# Substitutions in a minibinder against RidA

The surface this binder covers on RidA, an enamine deaminase from Pseudomonadota, is mostly beta sheet. Small and hydrophobic side chains line its face, one strand offers backbone hydrogen bonds along its edge, and charged groups lie around it.

Target sequence: MIERHIPTPIMHRAVRANGLIFFGGITADDSSADMAGQTQQVLAKLERYLAELGSDKSKVVAATLYVTDLGQKKAMNEVWTQWFGAEFLPARATLGVSDLGEGTLLELVATAEA

Starting minibinder, 65 residues: SDEELDEEILVQYAVYQGLLRAFAAGEKKVKVYLDNDPNDRMTTYRREDVPAVLRRLLRLIRRRQ

Folding the sequences together gives this model.
Amino acid sequence: MIERHIPTPIMHRAVRANGLIFFGGITADDSSADMAGQTQQVLAKLERYLAELGSDKSKVVAATLYVTDLGQKKAMNEVWTQWFGAEFLPARATLGVSDLGEGTLLELVATAEA
Amino acid sequence: SDEELDEEILVQYAVYQGLLRAFAAGEKKVKVYLDNDPNDRMTTYRREDVPAVLRRLLRLIRRRQ
Repeated sequence: MIERHIPTPIMHRAVRANGLIFFGGITADDSSADMAGQTQQVLAKLERYLAELGSDKSKVVAATLYVTDLGQKKAMNEVWTQWFGAEFLPARATLGVSDLGEGTLLELVATAEA
Repeated sequence: SDEELDEEILVQYAVYQGLLRAFAAGEKKVKVYLDNDPNDRMTTYRREDVPAVLRRLLRLIRRRQ
């Protein structure tokens, strides 16, 4: 059964199907922040969405990160690894893209176990 | 091990779906880091590389079954 959660005008931010939760693209609300700040906001949103679906960071299995400046990947990784801890780091790919919208430095697409 | 295979499947899934989105948005080349190590190697993909990524993902999935 497909369950759709956290609606917006054009999508749901989380869809549960087949024992997995698929999160839509997560970006910072305050895109004036630097990479560390935007990463913190993205992970805070992920934490809230996971909790709403009865999941947590230990169940995140895969992440795709889109970033506009790969030169800032180190700053992102410092926040990322501190937040997940070594034990819970998911499978991850980081892709450099030319644009994510005004001021946005990263976007996260994540998949977790239910 | 099955755990190593599952992790590799998840990484290749992340790469494949990410490349599809990026190329659909008009990127010509996409730089991808395949692991979480700060010193990880970076691979540059072009649209013509996507079929090989998909073939690898499908092969890994078949081995798991």

All structures and binding effects described here come from computation, not experiment.

At the start, the binder's first helix lies across the sheet, with Leu10 and Val11 against small hydrophobic residues and Arg21 reaching target Glu107. Its first strand pairs with the backbone of target Thr94 and Gly96. Each step makes a substitution in the reference, the best design so far, and is compared with it.

## Step 1: G18D

G18D, in the first helix, is predicted to weaken binding greatly. Binder Gly18 only grazes target Thr64, Tyr66 and Leu95, and with aspartate the binder cannot be placed reliably. Glycine probably lets the helix approach the sheet where a carboxylate would lack both room and water.

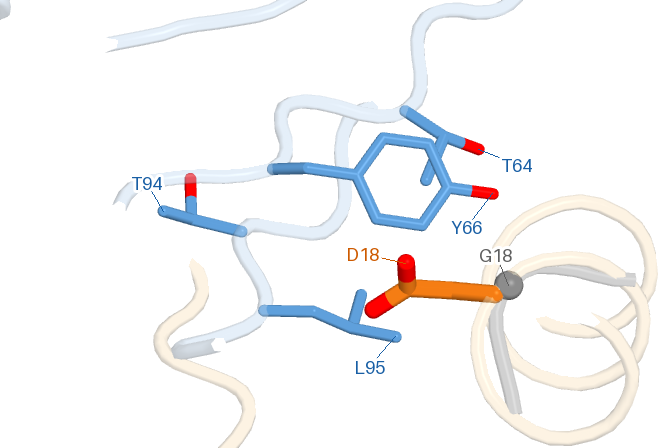
G18D laid onto the earlier design's pose, with the old residue gray, the new one orange, and target Thr64, Tyr66, Thr94 and Leu95 blue. The close-ups each come from a single predicted structure, whose polar contacts are dashed; the description keeps to bonds found in a majority of the models.

## Step 2: E27D

The predicted effect of the loop substitution E27D is positive. Binder Glu27 rests against target Val97 and Ser98 and hydrogen bonds to the serine's backbone and side chain. Aspartate, a methylene shorter, keeps those bonds without the packing, perhaps at a smaller cost in flexibility.

Elsewhere, binder Asp35 gains contact with target Ala93, while binder Ala14 and Gln17 lose their hydrogen bonds to target Thr64. This variant becomes the reference.

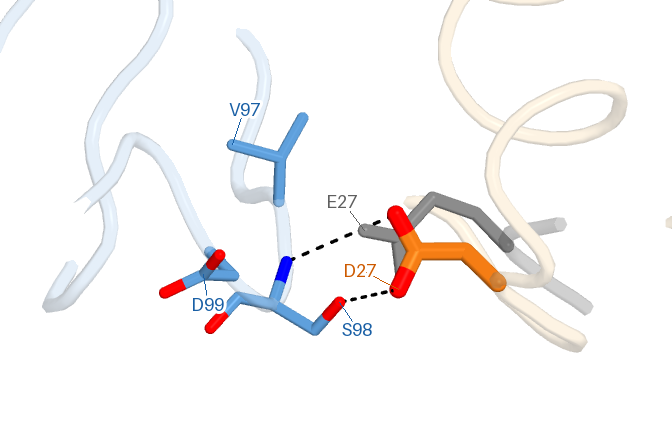
E27D beside target Val97, Ser98 and Asp99.

## Step 3: L34D

L34D, in the first strand, is predicted to strengthen binding. Both residues merely brush target Arg92, so no new salt bridge explains the gain. Binder Asn36 does acquire a hydrogen bond to that arginine's backbone, which may contribute. L34D joins E27D in the reference.

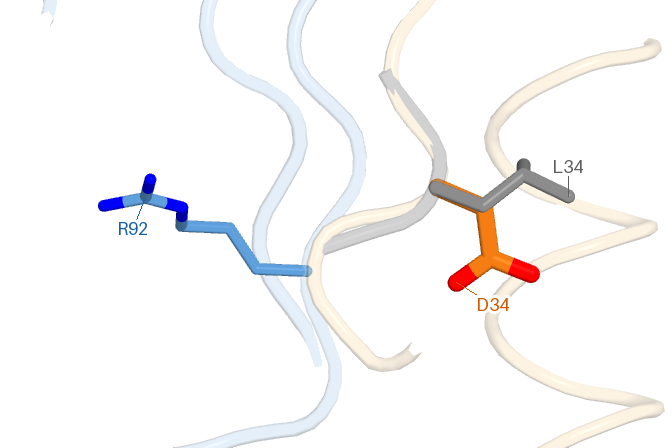
L34D near target Arg92.

## Step 4: A14L

In the first helix, A14L has a negative predicted effect. Binder Ala14 scarcely meets target Thr64 and Ala93, whereas leucine packs against target Ala62 and Arg92. Binder Leu19 and Tyr33 also gain packing against target Leu95 and Thr94, respectively.

However, binder Asp35 loses its backbone hydrogen bond to target Arg92 and its packing against Arg92 and Ala93. The added bulk seems to displace interactions worth more than those it creates.

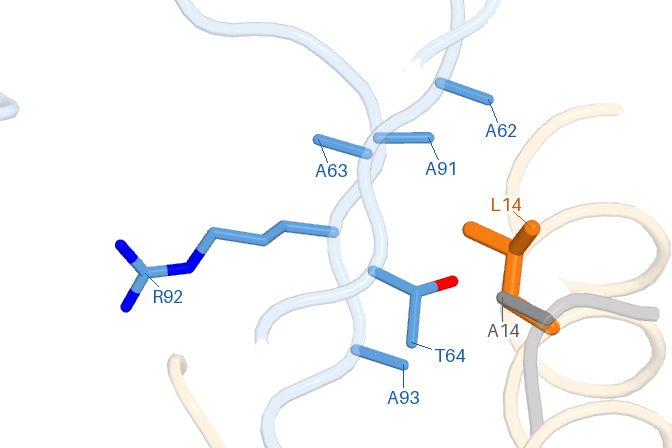
A14L among target Ala62, Ala63, Thr64, Ala91, Arg92 and Ala93.

## Step 5: V15L

Predicted binding weakens sharply with V15L. Binder Val15, on the same helix, makes only glancing contact with target Ala93 and Leu95, and the leucine variant yields no dependable binding geometry. Light contact need not mean spare room: the longer side chain may crowd this part of the interface.

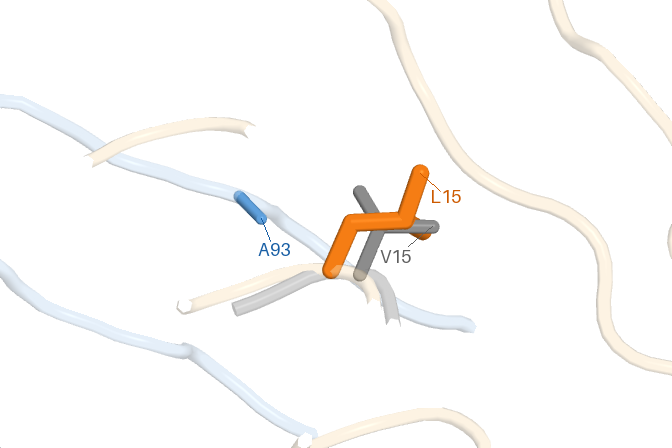
V15L next to target Ala93.

## Step 6: D34A

Back on the strand, D34A is predicted to strengthen binding. Alanine, like aspartate, hardly engages target Arg92. Binder Val11 gains packing against that arginine, while binder Asn36 loses its hydrogen bond, which evidently is dispensable.

The order of alanine over aspartate over leucine suggests that small size matters more than charge here, although the direct contacts do not show why. The reference now carries Asp27 and Ala34.

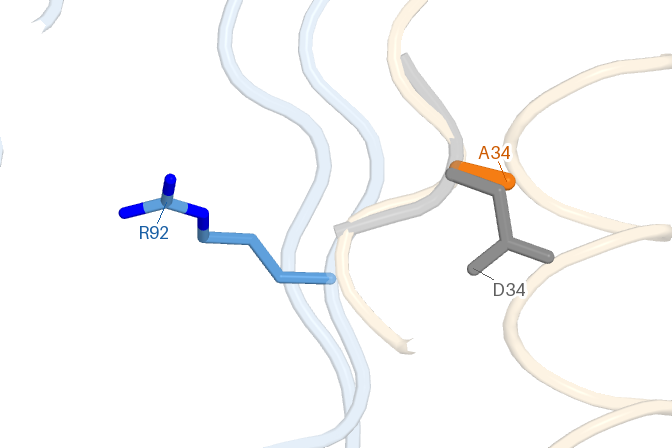
D34A alongside target Arg92.

## Step 7: D35P

D35P, in the loop after the strand, has a strongly negative predicted effect. Binder Asp35 forms salt bridges with target Lys73 and Arg92. It also pairs with the target backbone at Arg92, lies against Arg92 and Ala93, and hydrogen bonds to the backbone and side chain of Thr94.

Proline retains only a faint touch on target Arg92, and binder Val11 loses its contact there. With neither a charge nor a backbone NH, proline appears unable to sustain this network.

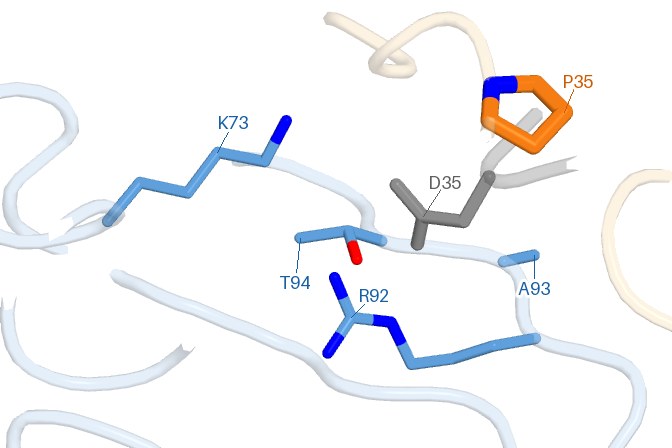
D35P with target Lys73, Arg92, Ala93 and Thr94.

## Step 8: R21V

The helix substitution R21V is predicted to weaken binding substantially. Binder Arg21 leans on target Tyr66 and forms a salt bridge with target Glu107. Valine keeps the tyrosine contact but cannot form the bridge, and binder Leu10 loses contact with target Ala62. The position likely needs arginine's reach and positive charge.

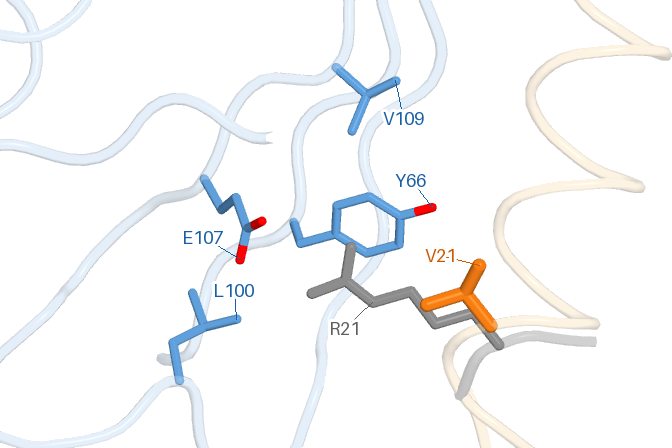
R21V facing target Tyr66, Leu100, Glu107 and Val109.

## Step 9: Y33Q

For Y33Q, in the strand, the predicted effect is large and negative. Binder Tyr33 packs against target Leu70 and Lys73 while its backbone pairs with target Thr94. Glutamine preserves the pairing and the lysine contact, even adding a hydrogen bond to the lysine, but loses the leucine.

Binder Met42 picks up target Leu70, while binder Val11 and Asp35 lose packing against target Arg92 and Ala93, respectively. The new contacts seem a poor exchange for a broad aromatic ring.

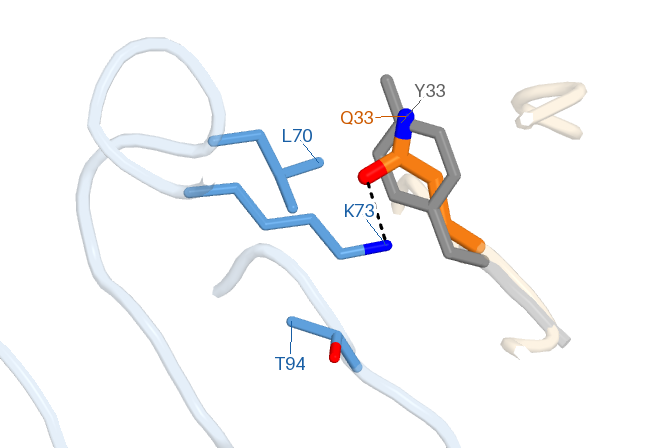
Y33Q beside target Leu70, Lys73 and Thr94.

## Step 10: K31I

K31I, also in the strand, is predicted to weaken binding. Lysine and isoleucine both touch target Leu70 and pair with the backbone of target Gly96. The only contact lost is between binder Val11 and target Arg92, leaving the cause unclear.

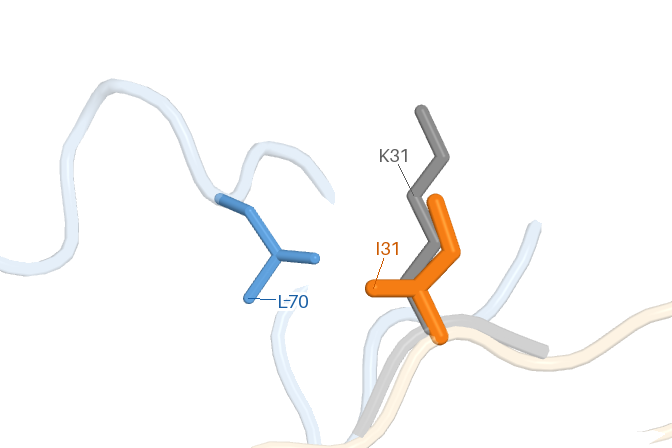
K31I next to target Leu70.

## Step 11: Y33H

Binding is expected to be much weaker with Y33H. Like glutamine, histidine packs against and hydrogen bonds to target Lys73 and keeps the strand pairing, but gives up target Leu70. Binder Val11 and Asp35 again lose their packing against target Arg92 and Ala93. A smaller, more polar ring apparently cannot replace tyrosine's hydrophobic surface.

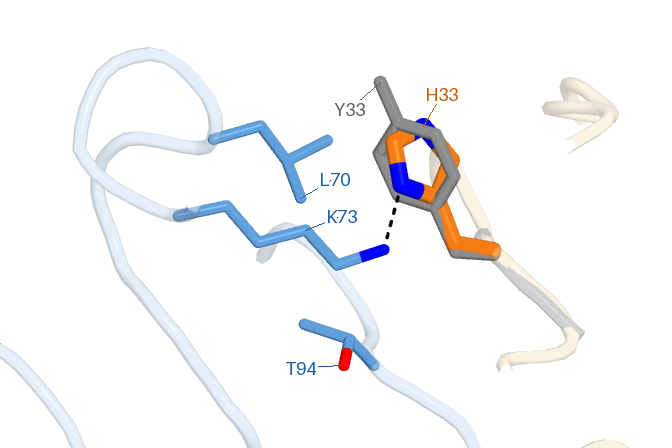
Y33H with target Leu70, Lys73 and Thr94.

## Step 12: K31V

K31V has a strongly negative predicted effect. Valine keeps lysine's contacts with target Leu70 and Gly96, while binder Val11 slips from target Arg92. Isoleucine shows the same pattern, so contacts do not explain the larger penalty. Both replacements are uncharged and beta-branched, and valine is shorter, which hints that lysine's length or charge matters.

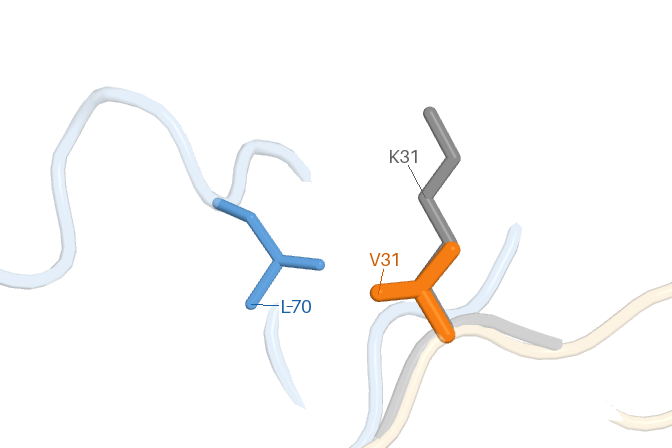
K31V near target Leu70.

## Step 13: R41E

R41E leaves predicted binding essentially unchanged, and the reference keeps Arg41. Neither residue at this binder loop position contacts the target persistently, which probably explains why reversing the charge is tolerated. Binder Val11 loses target Arg92 here too, so that loss alone is unlikely to explain the penalties in other steps.

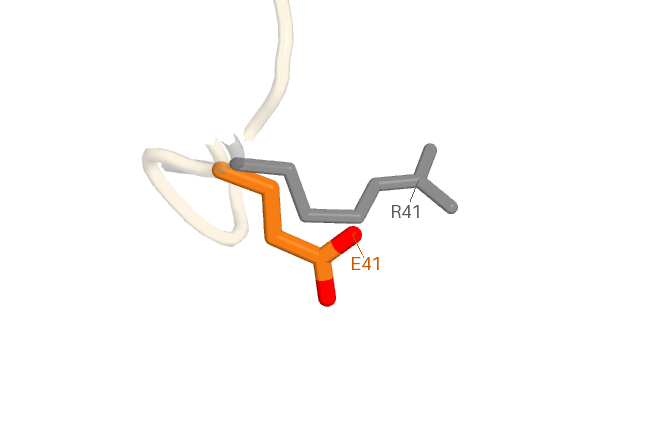
R41E, with no target residue close enough to draw.

## Step 14: V11E

V11E is predicted to weaken binding severely. Binder Val11, in the first helix, sits against target Ala91 and Arg92, and with glutamate no convincing bound arrangement emerges. Despite the nearby arginine, this spot appears to suit a compact hydrophobic group, perhaps because a carboxylate would be partly buried.

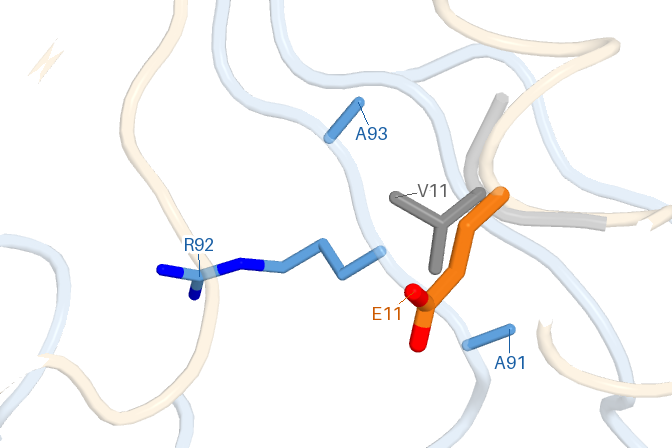
V11E beside target Ala91, Arg92 and Ala93.

## Step 15: Y33D

With Y33D, the predicted effect is heavily negative. Aspartate forms a salt bridge with target Lys73 and retains the backbone bond to target Thr94, but loses tyrosine's packing against Leu70 and Lys73. Binder Val11 and Asp35 lose the same packing as with glutamine and histidine. Every replacement tried here trades target Leu70 for a polar interaction, supporting the inference that hydrophobic coverage matters more.

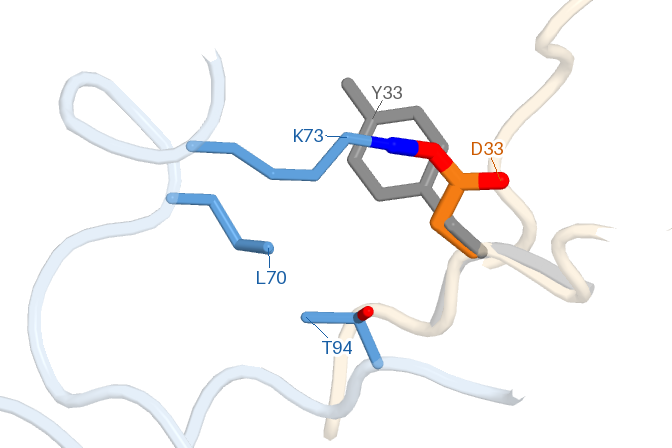
Y33D among target Leu70, Lys73 and Thr94.

## Step 16: L10F

L10F, in the first helix, is predicted to weaken binding. Binder Leu10 contacts target Ala62 and Ala91, and phenylalanine extends this to target Val61. Binder Ala14 gains packing against target Thr64, while binder Val11 loses target Arg92. The extra contacts do not account for the decline, though the rigid ring may shift the helix unfavorably.

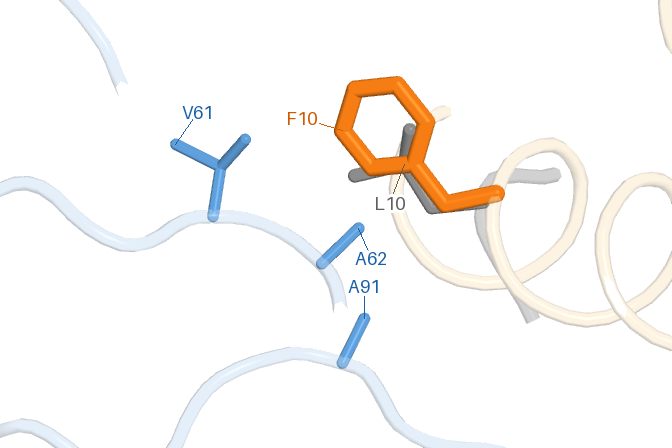
L10F against target Val61, Ala62 and Ala91.

## The final design: E27D/L34A

The best design is the reference from step 6, which carries E27D/L34A relative to the start. Its predicted binding is far stronger than the starting design's, and its interface is modelled with confidence.

Final sequence: SDEELDEEILVQYAVYQGLLRAFAAGDKKVKVYADNDPNDRMTTYRREDVPAVLRRLLRLIRRRQ

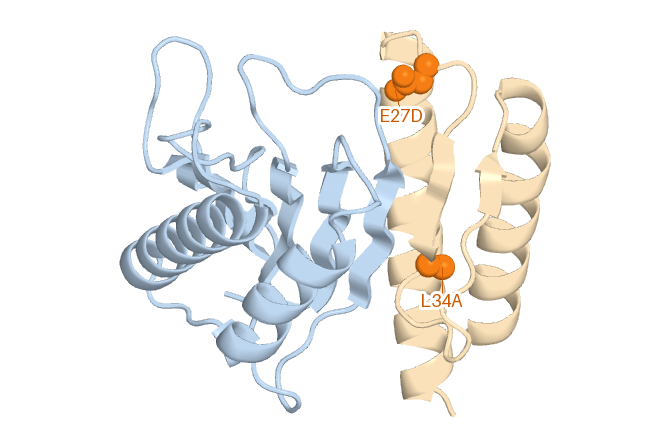
The final complex, with the target pale blue, the binder pale orange and the E27D/L34A side chains as orange spheres.

## What RidA wants from a binder

The predictions favor a binder strand paired with target Thr94 and Gly96, with binder Val30 and Val32 against target Leu95. On that strand, they prefer the long Lys31 to beta-branched replacements, a broad Tyr33 ring over target Leu70 and Lys73, and a small alanine at position 34.

On the binder helix, they favor aliphatic Leu10 and Val11, with no added bulk at Ala14, Val15 or Gly18. The polar anchors are binder Arg21 at target Glu107, the short Asp27 at target Ser98, and Asp35 linking target Lys73, Arg92 and Thr94. Binder Asp40 also pairs with target Lys73, though no substitution tests it.

The changes to avoid, by these predictions, are acidic or larger side chains where the helix lies close to the sheet, removal of the binder's Arg21 or Asp35, and trading its Tyr33 packing for a polar bond.